User: A tryptophan on one of the target's helices stands out at this site. The target is a histidine phosphatase family protein from Actinomycetes, and the binder is a helical minibinder.

Target sequence: MSAPLTLLFVRHGQSEWNAAGLMQGQTDGIPLTGLGHAQAARAAEELAALRPGALLSSDLRRAVQTAEHCARATGLPVTTTPALREQAYGALEGRPSRELWDVVDWTDPHWAAEGGESLAELHGRVAAYLAHLCAEPPAAVIGLVTHGDTIRAARAVVAGLGPDALPVVTPPNGSVTRLEVVP

Starting design: MELKELILLMEIYKEFKELGIELDPEDVKILEELYKQYVANGGGFDMSPDDLSDEQRKALENLRDKFFEQL

Structure prediction before any mutation:
């Protein structure tokens, strides 16, 4: 059939709310810290060494700031999309993330905060976006600057796993996760 | 600490290892022993979480703190 697509997922560098331990979700306007910029620069060098042909990003500021580092390192323009946004946490956004331990129903992928997304909704959004990329790939190797829970969902989708089987752990800020997809 | 929390922490420990996320070596010794029990019991435990030692509780608390630092 088609040649495989290589998806290079970059988790944005540390944001100010990461450093403060606050749940971000789709809250915008949160910038990278100084450490976050250093992480983004390192991630950009790692990404550039893998020679992507396209660079896509969440439209949230912390992702865009990270993508700007990637654009400088790769020479590629950045295309933003809300499809790559973090899981929406609604009413939990801005609250201490430690509250998620006692509030989230860890066994129910359909649980959602008021005004937020469930894991099932996140999984579906990511699945639809990855299917779109597979149908009309902008390049054989694609850089995707995004968020921790979005990468968790992407790993499950690519593995053919449902929303009840997302990995629990978020990859580190500034990490690059490589996934191969056969369209 | 409830049993479901202990089980979740074992999955977190497994995933941290798979991702190569660094943990305190002294905690790893303790967590690996708990993880062996978890695997041996098919993803569960025969003991009550009330029977965890202070050292085990501390290692599990450090793991949970690391999980939140990663968020």
């Amino acid at each position: 059939m088609s040649a495989p697509l290589t998806l290079l997922f970059v988790r944005h560098g540390q944001s100010e709310w990461n450093a403060a331990g606050l749940m971000q979700g789709q809250t915008d306007g949160i910038p990278l810290t100084g450490l976050g910029h250093a992480q983004a620069a390192r991630a950009a060098e790692e990404l550039a060494a893998l020679r992507p042909g396209a660079l896509l990003s969440s439209d949230l500021r912390r992702a865009v700031q990270t993508a700007e580092h990637c654009a400088r390192a790769t020479g590629l323009p950045v295309t933003t999309t809300p499809a790559l946004r973090e899981q929406a946490y609604g009413a939990l956004e801005g609250r201490p993330s430690r509250e998620l331990w006692d509030v989230v129903d860890w066994t129910d992928p359909h649980w959602a905060a008021e005004g937020g997304e469930s894991l099932a909704e996140l999984h579906g959004r990511v699945a639809a976006y990855l299917a779109h990329l597979c149908a009309e790939p902008p390049a054989a190797v694609i850089g995707l600057v995004t968020h921790g829970d979005t990468i968790r969902a992407a790993r499950a989708v690519v593995a053919g796993l449902g929303p009840d089987a997302l990995p629990v752990v978020t990859p580190p800020n500034g990490s690059v996760t490589r996934l191969e997809v056969v369209p | 600490m409830e049993l479901k929390e202990l089980i979740l922490l074992m999955e977190i420990y497994k995933e941290f290892k798979e991702l190569g996320i660094e943990l305190d070596p002294e905690d790893v010794k303790i967590l690996e022993e708990l993880y062996k029990q978890y695997v041996a019991n098919g993803g569960g435990f025969d003991m009550s979480p009330d029977d965890l030692s202070d050292e085990q509780r501390k290692a599990l608390e450090n793991l949970r703190d690391k999980f939140f630092e990663q968020l």

Advisor: That is the target's W101, which the binder's first and third helices both touch. Every structure and binding effect here is a computer prediction, not a measurement.

User: Binder I12 rests on target W101, V168 and V169, and E15 lies along P167 to V169, hydrogen-bonding to their loop's backbone. R64 touches W101, and L71's backbone bonds to target R11 and N18. Would predicted binding be better or worse after I12Y+E15F+R64Y+L71M?

Advisor: Far worse, with no reliable placement on the target. Three new aromatic rings may crowd the interface, but no single mutation can be blamed.

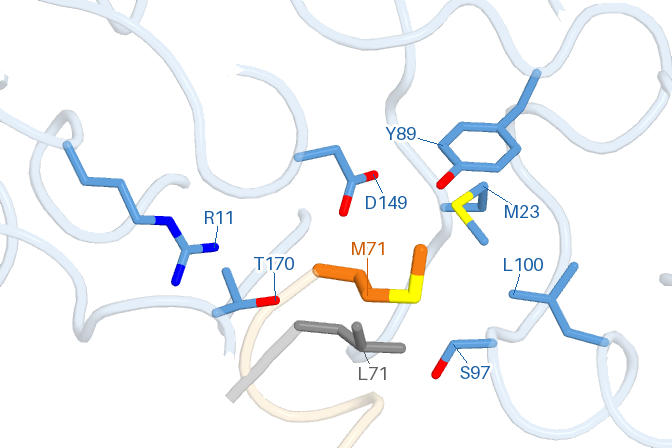
Binder L71M near target R11, S97 and T170, with the old side chain gray, the new one orange and target residues blue. Each close-up shows one of several predicted models, with close polar atoms joined by dashes; some don't hold up in repeat predictions, and the text doesn't count them.

User: Binder E5 packs against and hydrogen-bonds to target W101, E15 holds the V168 loop, I21 grazes V169, and F67 touches W101, W106 and V168. With E5F+E15F+I21V+F67Y, would you expect a stronger or weaker binder?

Advisor: Much weaker, again without a trustworthy pose. Both variants include E15F, whose ring cannot make glutamate's hydrogen bonds, so it is a suspect, though never tested alone.

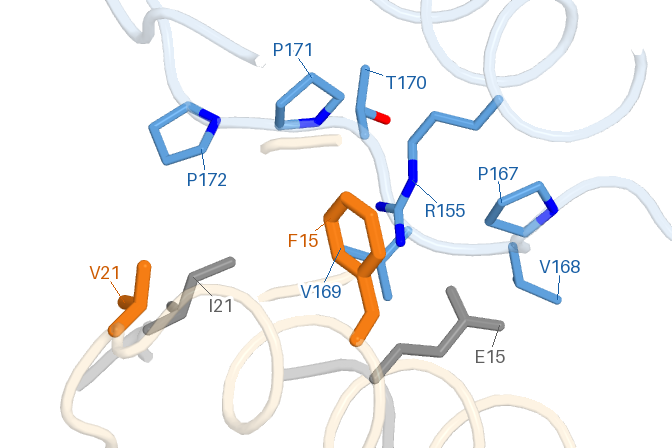
Binder E15F+I21V beside target P167 to P172, with the variant overlaid on the earlier design's pose.

User: How would E5W alone, replacing that glutamate against target W101, change predicted engagement?

Advisor: It leaves engagement about the same. The indole touches target W101 and W106 but gives up the hydrogen bond, perhaps an even trade. The starting design remains the working design.

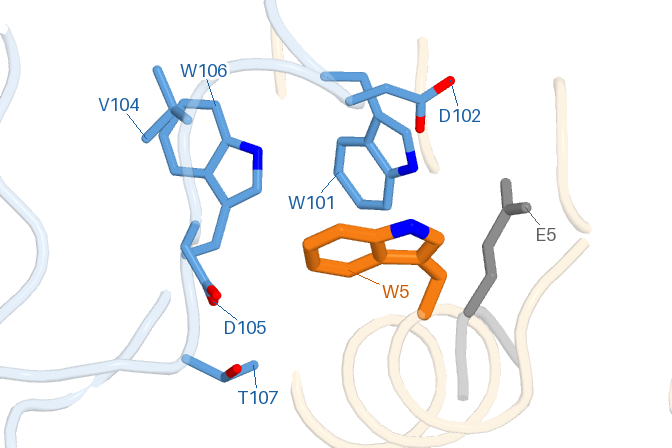
Binder E5W beside target W101, D102 and W106.

User: Binder R64 leans on target W101, and F67 on W101, W106 and V168. True or false: R64K+F67W strengthens predicted binding.

Advisor: True, and both mutations enter the working design. K64 still touches W101, while W67 packs against W101, W106 and V169 and hydrogen-bonds to V168's backbone. Binder D65 gains a backbone bond to target R98, and I12 loses V169. Tryptophan's ring NH, which phenylalanine lacks, plausibly suits a greasy patch edged by exposed backbone.

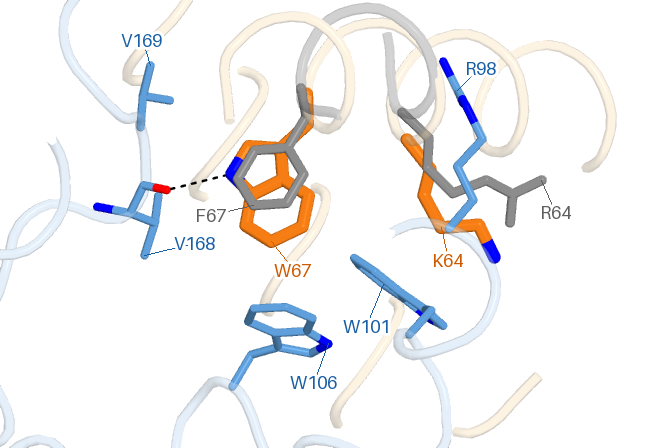
Binder R64K+F67W among target W101, W106, V168 and V169.

User: Binder Q70 bonds to target T170's backbone and, through its own backbone, to target R11. Would the binder be expected to bind better or worse after Q70F?

Advisor: Better, so it is carried forward. F70 keeps the R11 bond, loses the one to T170 and packs against P172. Aromatic rings sit well on proline, which may explain the gain.

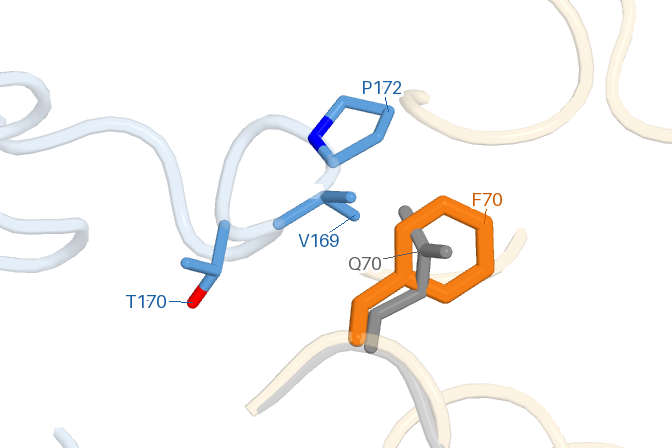
Binder Q70F beside target V169, T170 and P172.

User: Binder K64 lies against target W101. If K64R restored the arginine, would you predict a stronger or weaker binder?

Advisor: Neither; it is comparable, and lysine stays. Arginine covers W101 too, suggesting that either long, positive side chain serves and that F67W drove the earlier paired gain.

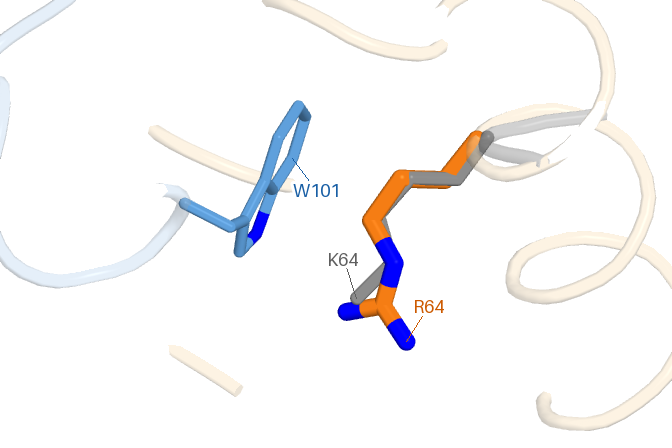
Binder K64R against target W101.

User: Binder F16 touches target V169. How would F16L change modelled engagement?

Advisor: Hardly at all, and F16 stays. Leucine reaches the same valine, so this contact apparently needs no aromatic ring.

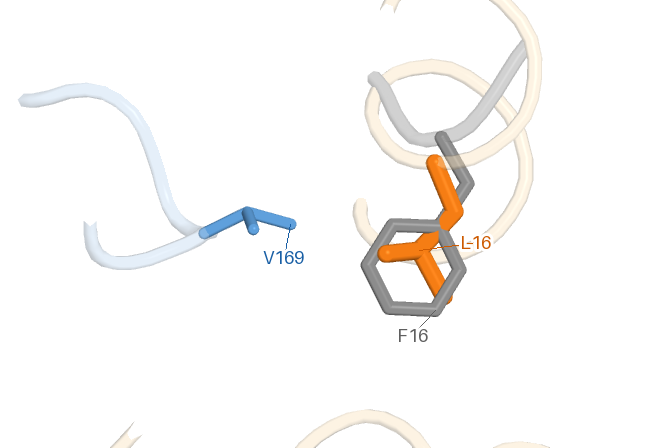
Binder F16L beside target V169.

User: In the working design, binder E5 rests on target W101, close to the likewise negative D102. True or false: E5Q strengthens predicted binding.

Advisor: True, and it is kept. Q5 stays on W101 and hydrogen-bonds to D102, although binder F70 slips off P172. The amide probably turns repulsion into attraction. Tryptophan also removed the charge, in an earlier design, without benefit, so the new bond may matter.

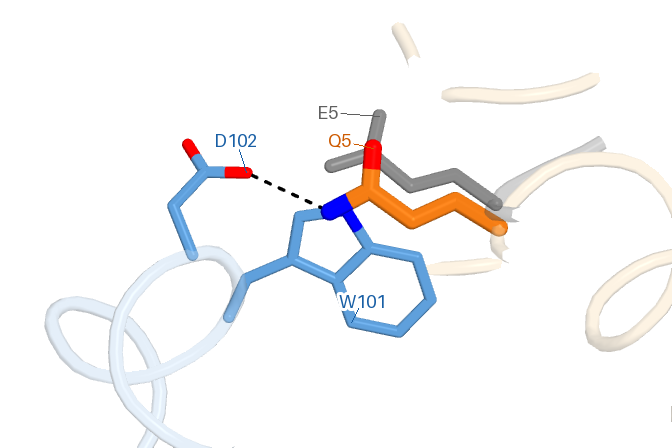
Binder E5Q beside target W101 and D102.

User: Binder E69 only brushes target R98. Is predicted binding better or worse after E69D?

Advisor: Neither, it should be similar, and E69 remains. Aspartate forms a salt bridge with R98, but an exposed ion pair may add little, especially with binder D65 already beside that arginine.

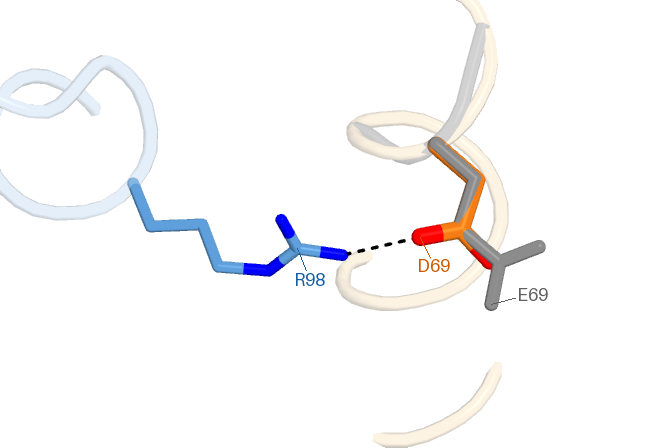
Binder E69D beside target R98.

User: Binder E11 and I12 touch target V168, L19 touches V169, and G44 has no lasting contact. Would you expect E11K+I12A+L19M+G44T to make a stronger or weaker binder?

Advisor: Stronger, and all four join the working design. K11 and M19 keep their predecessors' contacts, A12 only skims the two valines, and T44 stays off the interface. Binder Q5 gains a bond to W101's backbone, and F70 returns to P172. A smaller residue at 12 may let the helix settle, but the credit cannot be divided.

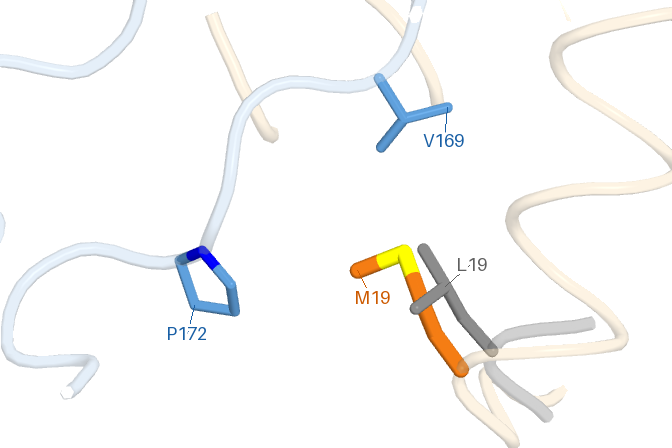
Binder L19M beside target V169 and P172.

User: Binder Q5 bonds to target W101 and D102, A12 skims the valines, and V28 has no regular partner. L71 touches W106 and bonds through its backbone to target R11. How would Q5E+A12I+V28T+L71Q change predicted engagement?

Advisor: It weakens engagement. E5 again puts negative charge beside D102, I12 packs on V168, and T28 stays clear. Q71 adds a backbone bond to target N18, but both it and binder F68 lose W106. Undoing the favorable E5Q probably contributes, and the lost packing may too.

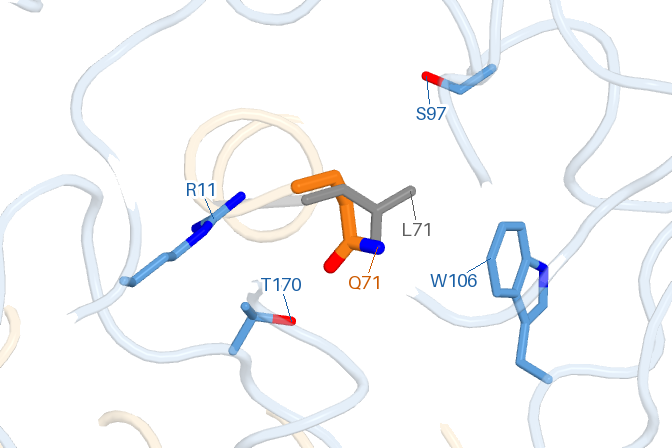
Binder L71Q among target R11, S97, W106 and T170.

User: Binder K11 lies against target V168. True or false: K11R strengthens predicted binding.

Advisor: False; it is essentially unchanged, so lysine stays. The arginine keeps V168 and adds a hydrogen bond to target L166's backbone, which may be worth little where water competes for it.

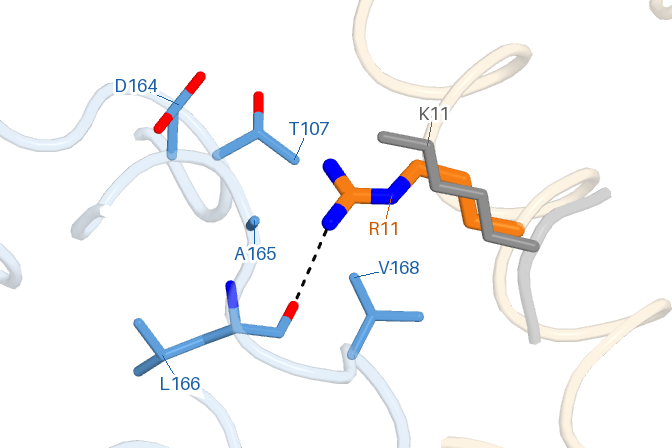
Binder K11R near target L166 and V168.

User: Binder K64 still rests on target W101. In this later working design, would K64R make predicted binding better or worse?

Advisor: Neither, once more. Arginine makes the same contact, reinforcing the idea that the two are interchangeable here. K64 is retained.

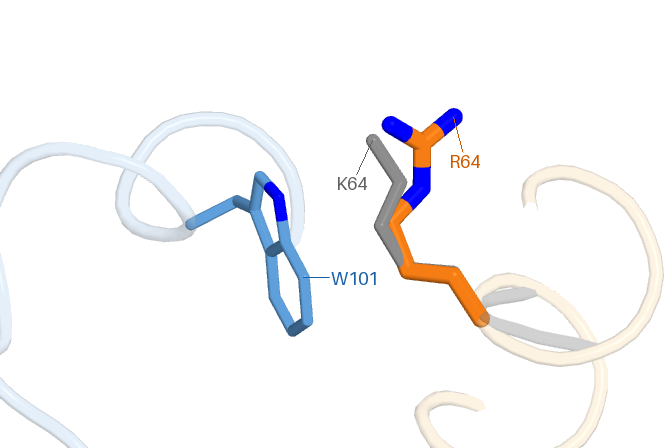
Binder K64R alongside target W101.

User: Binder Q5 links target W101 and D102, and M19 sits on V169. With Q5V+M19W, would you predict a stronger or weaker binder?

Advisor: Far weaker. V5 touches W101 but makes neither hydrogen bond, and W19 leaves V169 for P171 and P172. Binder L9 also loses W101, and F68 loses W106. Missing polar bonds, a bulky ring shifting the helix, or both could be responsible.

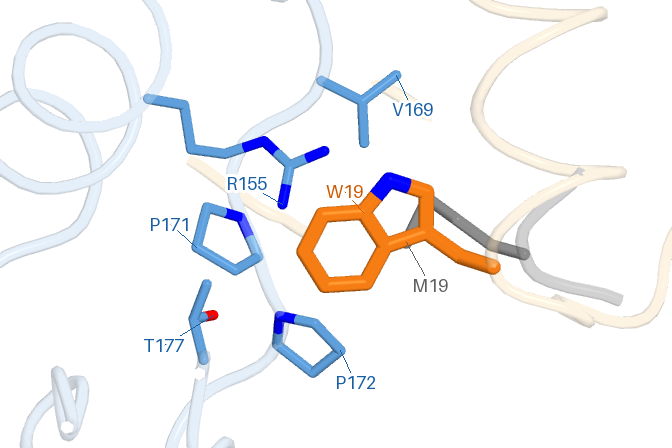
Binder M19W near target V169, P171 and P172.

User: Binder L8 nestles among target W101, W106, T107 and V168, while F68 covers S97, R98, W101 and W106. How would L8I+F68I change modelled engagement?

Advisor: It weakens engagement. I8 keeps only W106, and I68 only R98. Binder K4 picks up T107 and L71 picks up S97, but the Q5 bond to D102 and D65's backbone bond to R98 disappear. Isoleucine branches close to the backbone and probably fills these spaces less well, though the two mutations are not separated.

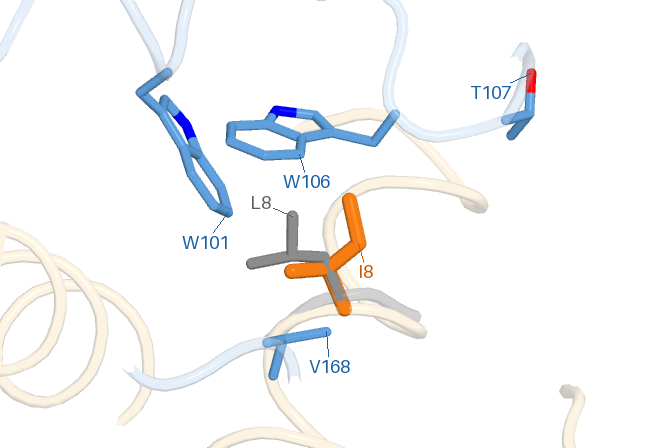
Binder L8I among target W101, W106, T107 and V168.

User: Which design comes out best overall?

Advisor: The working design, carrying E5Q+E11K+I12A+L19M+G44T+R64K+F67W+Q70F. It is predicted to bind far better than the start, with a confidently modelled interface.

Final design: MELKQLILLMKAYKEFKEMGIELDPEDVKILEELYKQYVANGGTFDMSPDDLSDEQRKALENLKDKWFEFL

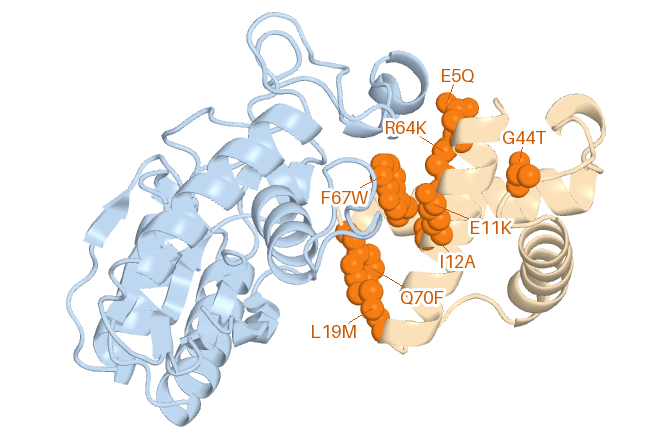
The whole final complex, with the target pale blue, the binder pale orange and side chains that differ from the start as orange spheres.

User: What does this target want from a binder?

Advisor: The predictions favor close hydrophobic packing around target W101, W106, V168 and V169, supplied by binder L8, W67 and F68, with support from L9, F16 and M19. They favor an aromatic ring at binder position 70, near target P172, and well-placed hydrogen bonds: Q5 to D102, and E15 and W67 to the valine loop's backbone. In the final model, binder K4 and D65 also pair with target D105 and R98, and the binder's C-terminal backbone meets target R11.

Lysine and arginine serve equally at binder positions 11 and 64, as do leucine and phenylalanine at 16, and extra polar contacts at the rim bring no clear predicted gain. The predictions argue against negative charge at position 5. Less certainly, since these mutations come only in combinations, they disfavor phenylalanine at 15, valine at 5 with tryptophan at 19, and isoleucine at 8 and 68.